The binder, an antibody Fv, covered a patch of a bacterial DUF2249 domain-containing protein where a proline-rich loop runs between helical stretches.

Target: MTTSFAATVNATEYPPHLKHKVIFETFDGLKAGEAMLLVNDHDPMPLHYQFELERPGIYEWEYIEKGPEWFRIRIGRIDGSSANA

Starting design: VH: QVQLQQSGTELMRPGASVKISCKAFGYTFIGLVINWMKQRPGQGLDWIGYIIFDIGLITNNRKFKGKATLTVDRSSSTAYMELSSLTSEDSAVYYCARLGRGESYIGYWGQGTLVTVSA VL: DIVLTQSPTYLAVSLGQRATISCRASESVILYGEEFLHWYQQKPGQPPKLLIYRVSKLASGIPARFSGSGSRTDFTLTINPVETDDVATYYCQQPNEDSSTFGSGTKLEIK

Predicted structure:
């Protein structure tokens, strides 16, 4: 599998109360067709739910590694219509 | 042992602006979050905002919008806070402080910068 | 914004006795399954120093006579026994991703 990421966020390196904000800021900076790699030490199900609520129809969610120790998720940007692209 | 060095005491007149610096020492900025606090003499602490260095994200307390502007220069490892339209209410010690690595608490504080605004 | 109300504002305690400081939050401080409520000590002319983090965890180098407890909206810092070095102002603090707030402070004195 050949993967290329415009950004990588290891959530364990950020303060626990700020990691969702870092992930969304990183995602919102992606251009259409770009993706980010999320690395986490647990399955980020609450984050996935938040993406569906706040970014419906413009993101892709694909597990590259699904535990038990590390979770690696490709979060892709589908729509480049953002004013701040 | 990361250290924060703030710029020195500022004696200011009403209506002026002042820019306070906070230099962070260390070799990595991943996960570095710098907070700014205001403390008037004999008073408690007011949170002004934070900067997440590596992504350049800045968040301000709504109470300080229009008063305090936070910026960062990642090439010099320095966070800045500019206070505009100074009044006597702005006379205080201003702290920059960093969170503990991977933590939600404030682990290290700068020495503080005294700003005095007088007619 | 989450408002943190500390009581009492002033607390006078005899040496060797127990001091109890209350912090009440206007809403739950639970975020992502964790309670983010921290306690700091501040002596005159110094920046604050961390005592307790996430409600009850003792910070490195802090004596075990400091302890924290509570849940949801009601939190307590306990100093037992009180020593002369504990004369200071104590603040609770909650961070969140959009704002951070401190309690108004409790000044501890020896009577």

These structures and outcomes were computed, and no measured affinity backs them. Numbering is sequential along each chain. H: and L: mark the binder's heavy and light chains, and unprefixed residues are the target's.

The loop, Tyr14 to Leu18, was flanked by Glu13 on one side and His20, Lys21, Val22 and Glu25 on the other. The heavy chain lay mainly against Tyr14, Pro15, Leu18 and the following helix, while the light chain gathered around His17 and reached Lys21.

## H:Glu103Val

H:Glu103, in CDR-H3, only grazed Pro15, Pro16 and His17. With valine there, the variant came out far behind the starting design in the prediction. No reliable pose emerged. Such slight contacts do not explain the loss, though a β-branched, uncharged residue may have disturbed the shape of CDR-H3.

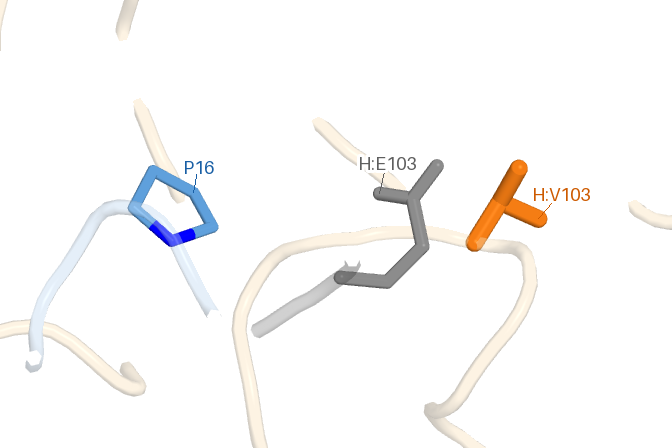
H:Glu103Val near Pro16, overlaid on the earlier pose, with the old side chain gray, the new one orange and target residues blue. Each close-up shows one of several predicted models, with close polar atoms joined by dashes; the text counts only contacts that most of the models share.

## H:Gly31Val

H:Gly31, in CDR-H1, brushed Glu13, Tyr14 and Pro15. Replacing it with valine left predicted binding about level, and the starting design stayed. Valine packed against Glu13 and Tyr14, but H:Ile55 lost Glu25, so one contact may have offset another.

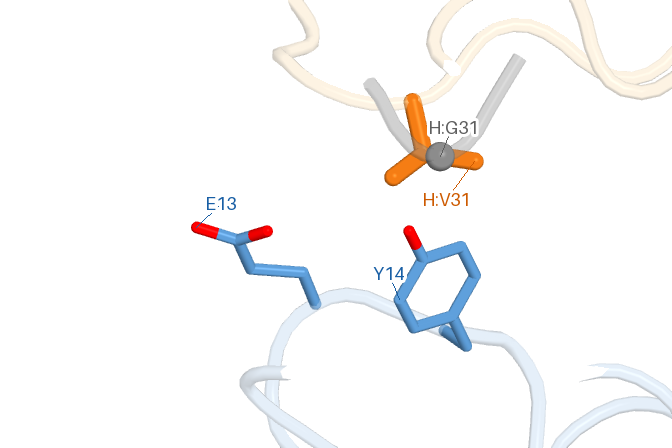
H:Gly31Val beside Glu13 and Tyr14.

## H:Gly31Tyr and H:Gly102Pro

Both glycines skimmed Tyr14 and Pro15, with H:Gly31 also near Glu13 and H:Gly102 near Pro16. This variant was predicted to bind much more weakly, and its pose was uncertain. Tyrosine could have crowded the target, or proline could have forbidden a backbone turn that glycine allows. The pair left those explanations unresolved.

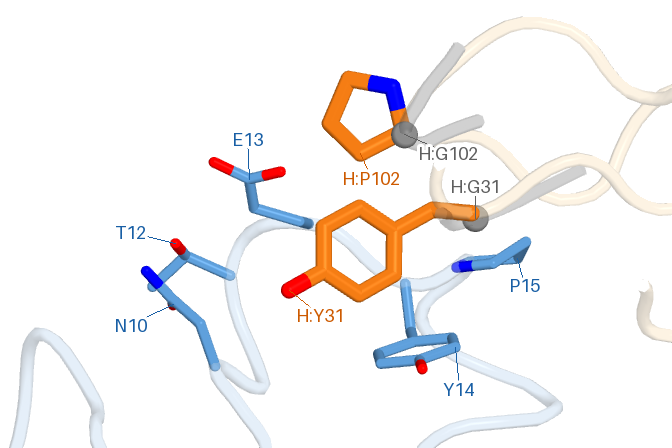
H:Gly31Tyr and H:Gly102Pro with Asn10 and Thr12 through Pro15.

## L:Asn96Ser

L:Asn96 sat in CDR-L3, at the fringe of His17 and Leu18. The serine variant came out ahead in the prediction and became the running best. Serine touched the same residues just as lightly, so no new contact explained the gain. A smaller polar side chain perhaps let the loop settle more comfortably.

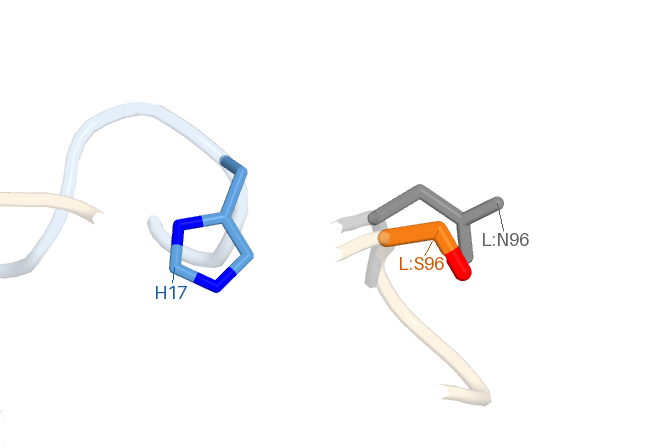
L:Asn96Ser next to His17.

## L:Leu31Tyr and L:Phe36Leu

In CDR-L1, L:Leu31 rested against His17, and L:Phe36 against Pro16 and His17. Changing both put the variant behind the running best in the prediction. Tyrosine made no lasting target contact, and the new leucine held only His17. Thinner packing around the target loop probably outweighed a new hydrogen bond from L:Glu97 to the Lys21 backbone.

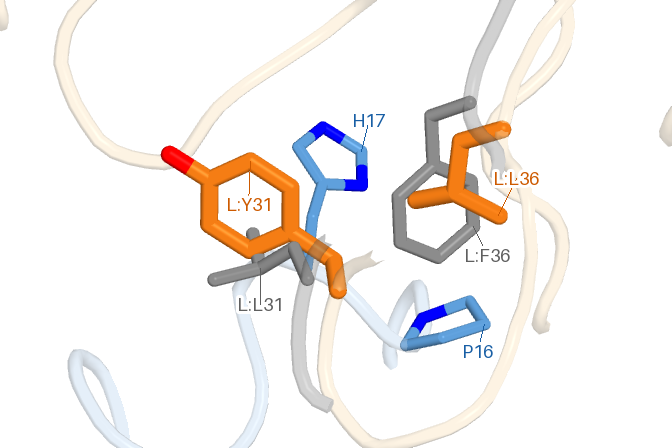
L:Leu31Tyr and L:Phe36Leu around Pro16 and His17.

## H:Phe29Leu and H:Leu99Asn

H:Phe29, in CDR-H1, had no persistent contact with the target, while H:Leu99, in CDR-H3, lay against Pro15. The variant was predicted to bind more tightly, and both changes joined L:Asn96Ser in the running best. H:Leu29 stayed clear of the target, and H:Asn99 still packed on Pro15. With these contacts unchanged, the gain may have come from how the binder's loops were supported, and neither change could be credited alone.

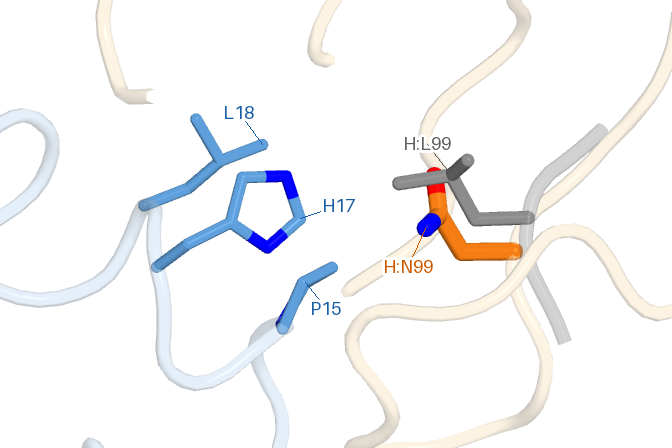
H:Leu99Asn among Pro15, His17 and Leu18.

## H:Ile34Met and L:Leu31Tyr

H:Ile34, in CDR-H1, made no regular target contact, and L:Leu31 leaned on His17. The prediction scarcely separated this variant from the running best, which was kept. Neither new residue engaged the target steadily, suggesting that the leucine's contact was dispensable here.

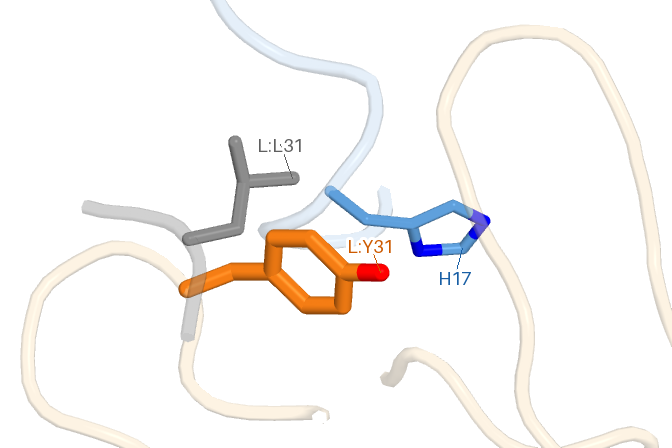
L:Leu31Tyr near His17.

## L:Leu31Tyr

Here the leucine beside His17 was changed on its own. Predicted binding held about even, so tyrosine was not adopted. It again found no stable contact, but its neighbour L:Tyr32 gained a hydrogen bond to His20, which may have compensated.

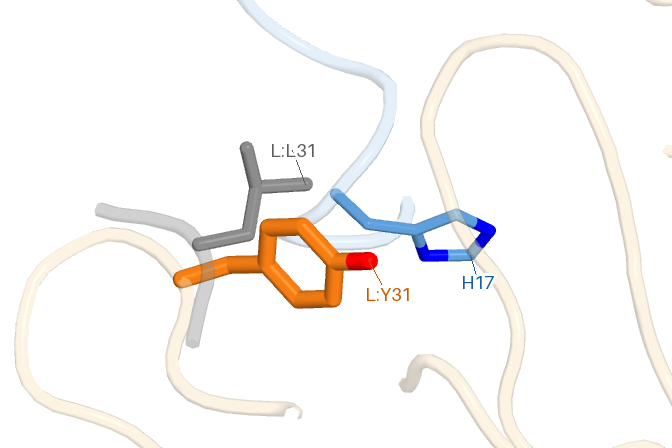
The single change L:Leu31Tyr, with His17.

## L:Phe36Leu

This variant removed only the aromatic ring that lay against Pro16 and His17. It finished roughly level in the prediction, leaving the running best in place. Leucine merely grazed His17, and both H:Ser104 and L:Tyr32 lost their packing there. New hydrogen bonds, from L:Tyr32 to His20 and from L:Glu97 to the Lys21 backbone, may have made up the difference. Each CDR-L1 change was thus tolerated alone, although the pair had fallen behind on an earlier background.

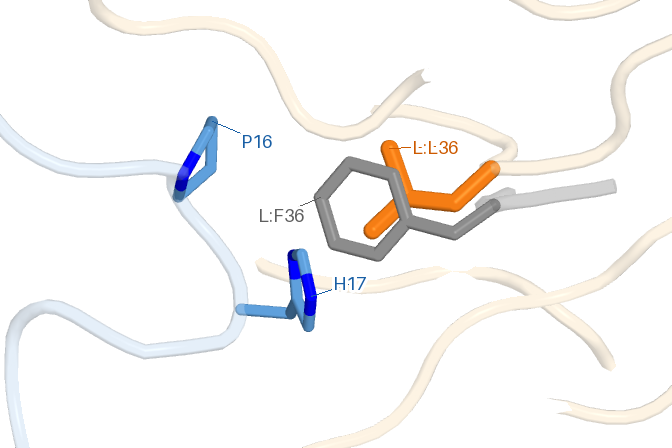
L:Phe36Leu facing Pro16 and His17.

## H:Ile30Tyr

H:Ile30, in CDR-H1, packed against Glu13. Tyrosine made no appreciable difference to predicted binding and was not retained. It reached further, lying against Asn10, Glu13 and Tyr14 and hydrogen bonding to the Asn10 backbone. At the edge of the site, such contacts may do little more than replace those with water.

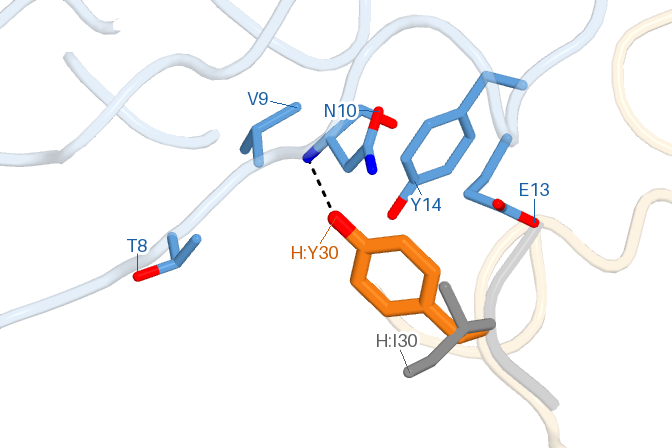
H:Ile30Tyr alongside Thr8, Val9, Asn10, Glu13 and Tyr14.

## H:Thr28Ser and L:Leu31Tyr

H:Thr28, in CDR-H1, had no steady partner on the target, whereas L:Leu31 touched His17. The prediction placed this variant about even with the running best, and neither change was kept. Serine stayed out of contact. This time tyrosine did pack against His17, while L:Tyr32 traded its own packing there for a hydrogen bond to His20, apparently an even exchange.

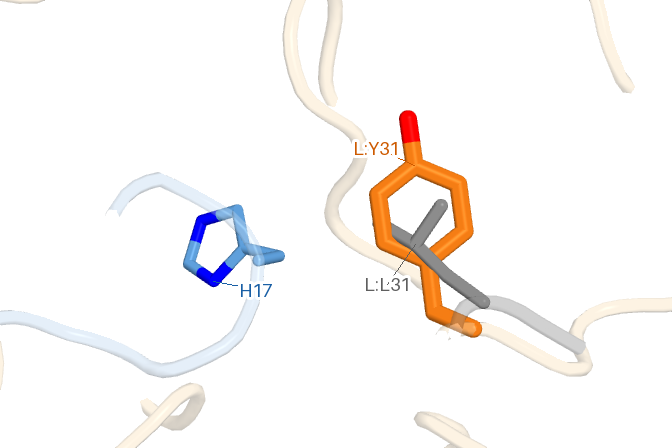
L:Leu31Tyr with the target's His17.

## H:Gly31Ile and L:Glu97Pro

H:Gly31 lightly touched Glu13, Tyr14 and Pro15, and L:Glu97, in CDR-L3, skirted His17, Leu18, His20 and Lys21. Together the changes were predicted to bind far more weakly. Isoleucine packed against Glu13 and Tyr14, proline remained marginal, and H:Ile52 lost Val22. The earlier tolerance of valine at H:31 casts some suspicion on proline, which restricts the backbone and removed a negative charge near Lys21. Isoleucine's extra bulk could also have mattered.

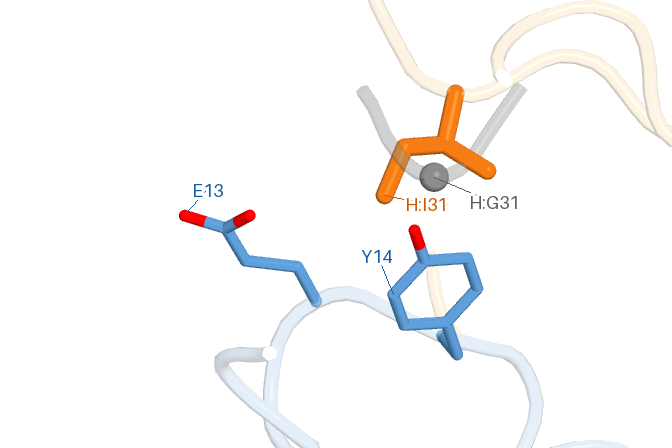
H:Gly31Ile against Glu13 and Tyr14.

## H:Glu103Leu and L:Ser96Asn

H:Glu103 just reached Pro15 and Pro16, and L:Ser96 just reached His17 and Leu18. This variant came out behind in the prediction. Both replacements kept those faint contacts, and H:Gly102 gained a backbone hydrogen bond with Glu13. Undoing the earlier serine change could account for the loss, so leucine's own effect was unclear. Unlike the valine variant, this one kept a defined pose.

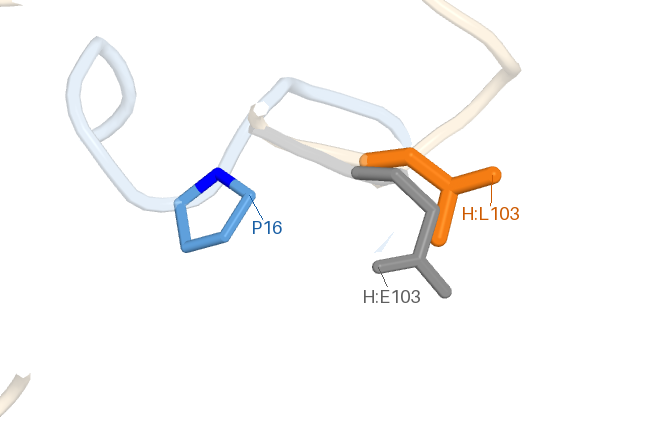
H:Glu103Leu close to Pro16.

## H:Leu57Ile and L:Pro95Arg

H:Leu57, in CDR-H2, lay across Lys21 and Glu25, and L:Pro95, in CDR-L3, against His17. The prediction put this variant far behind. Both new residues kept those partners, but H:Ile52 lost Val22 and H:Ile55 lost Glu25, suggesting that CDR-H2 had loosened from the helix. Either isoleucine's branching or a long, positive arginine in place of a rigid proline might have shifted the fit.

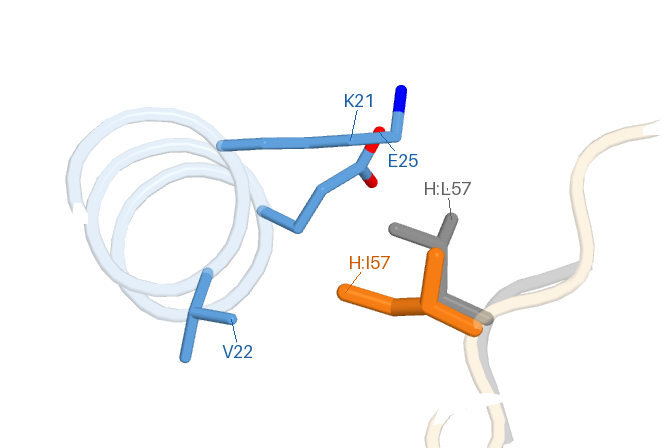
H:Leu57Ile by Lys21, Val22 and Glu25.

## H:Gly100Glu

H:Gly100, in CDR-H3, had no consistent target contact. Predicted binding was essentially unchanged with glutamate, and the running best stood. The new side chain found no partner on the target either, which probably explains why its charge mattered little.

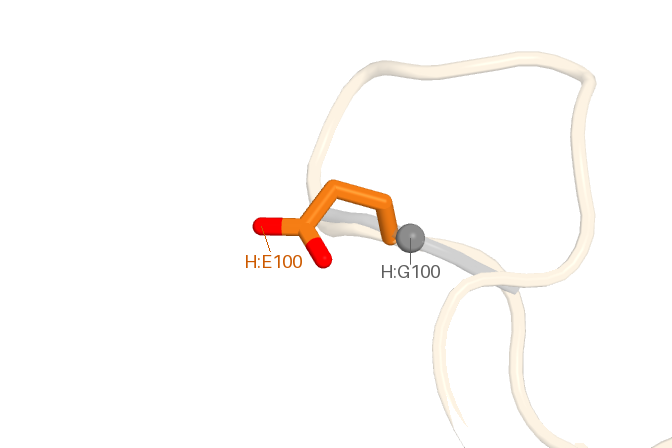
H:Gly100Glu, with no target residue close enough to draw.

## The resulting design

The best design carried H:Phe29Leu, H:Leu99Asn and L:Asn96Ser. It was predicted to bind more tightly than the start, with moderate confidence in the modelled interface.

Final design: VH: QVQLQQSGTELMRPGASVKISCKAFGYTLIGLVINWMKQRPGQGLDWIGYIIFDIGLITNNRKFKGKATLTVDRSSSTAYMELSSLTSEDSAVYYCARNGRGESYIGYWGQGTLVTVSA VL: DIVLTQSPTYLAVSLGQRATISCRASESVILYGEEFLHWYQQKPGQPPKLLIYRVSKLASGIPARFSGSGSRTDFTLTINPVETDDVATYYCQQPSEDSSTFGSGTKLEIK

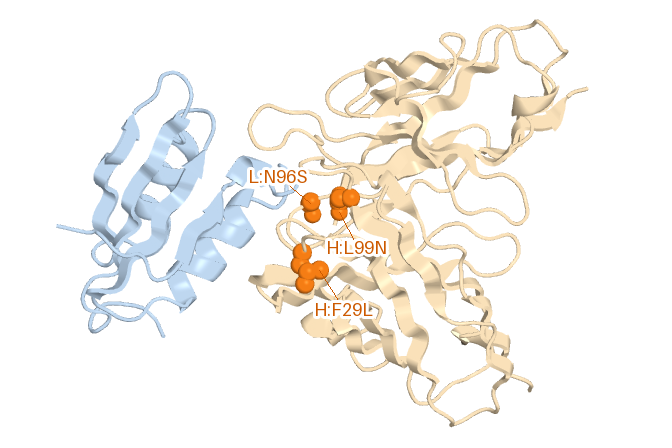
The final complex, with the target pale blue, the binder pale orange and the changed side chains as orange spheres.

## What the target wants

The predictions favored a largely nonpolar heavy-chain surface: H:Val33 on Pro15 and Leu18, H:Tyr50 on Leu18, H:Ile52 on Tyr14, Leu18 and Val22, and H:Ile55 and H:Leu57 along the helix. His17 was enclosed by L:Leu31, L:Tyr32, L:Phe36, L:Pro95 and H:Ser104. Two carboxylates supplied polar anchors, H:Asp54 hydrogen bonding to Tyr14 and L:Asp98 forming a salt bridge with Lys21. Most of these positions were never varied, so their roles are inferred from the model.

The favored changes were modest: serine at L:96, and leucine at H:29 together with asparagine at H:99. Extra contacts from larger residues at H:30 or H:31 brought no predicted gain. The predictions argued against valine at H:103 and against changing L:Leu31 and L:Phe36 together. They also disfavored the pairs that put proline at H:102 or L:97, or arginine at L:95, though those changes were never tested alone.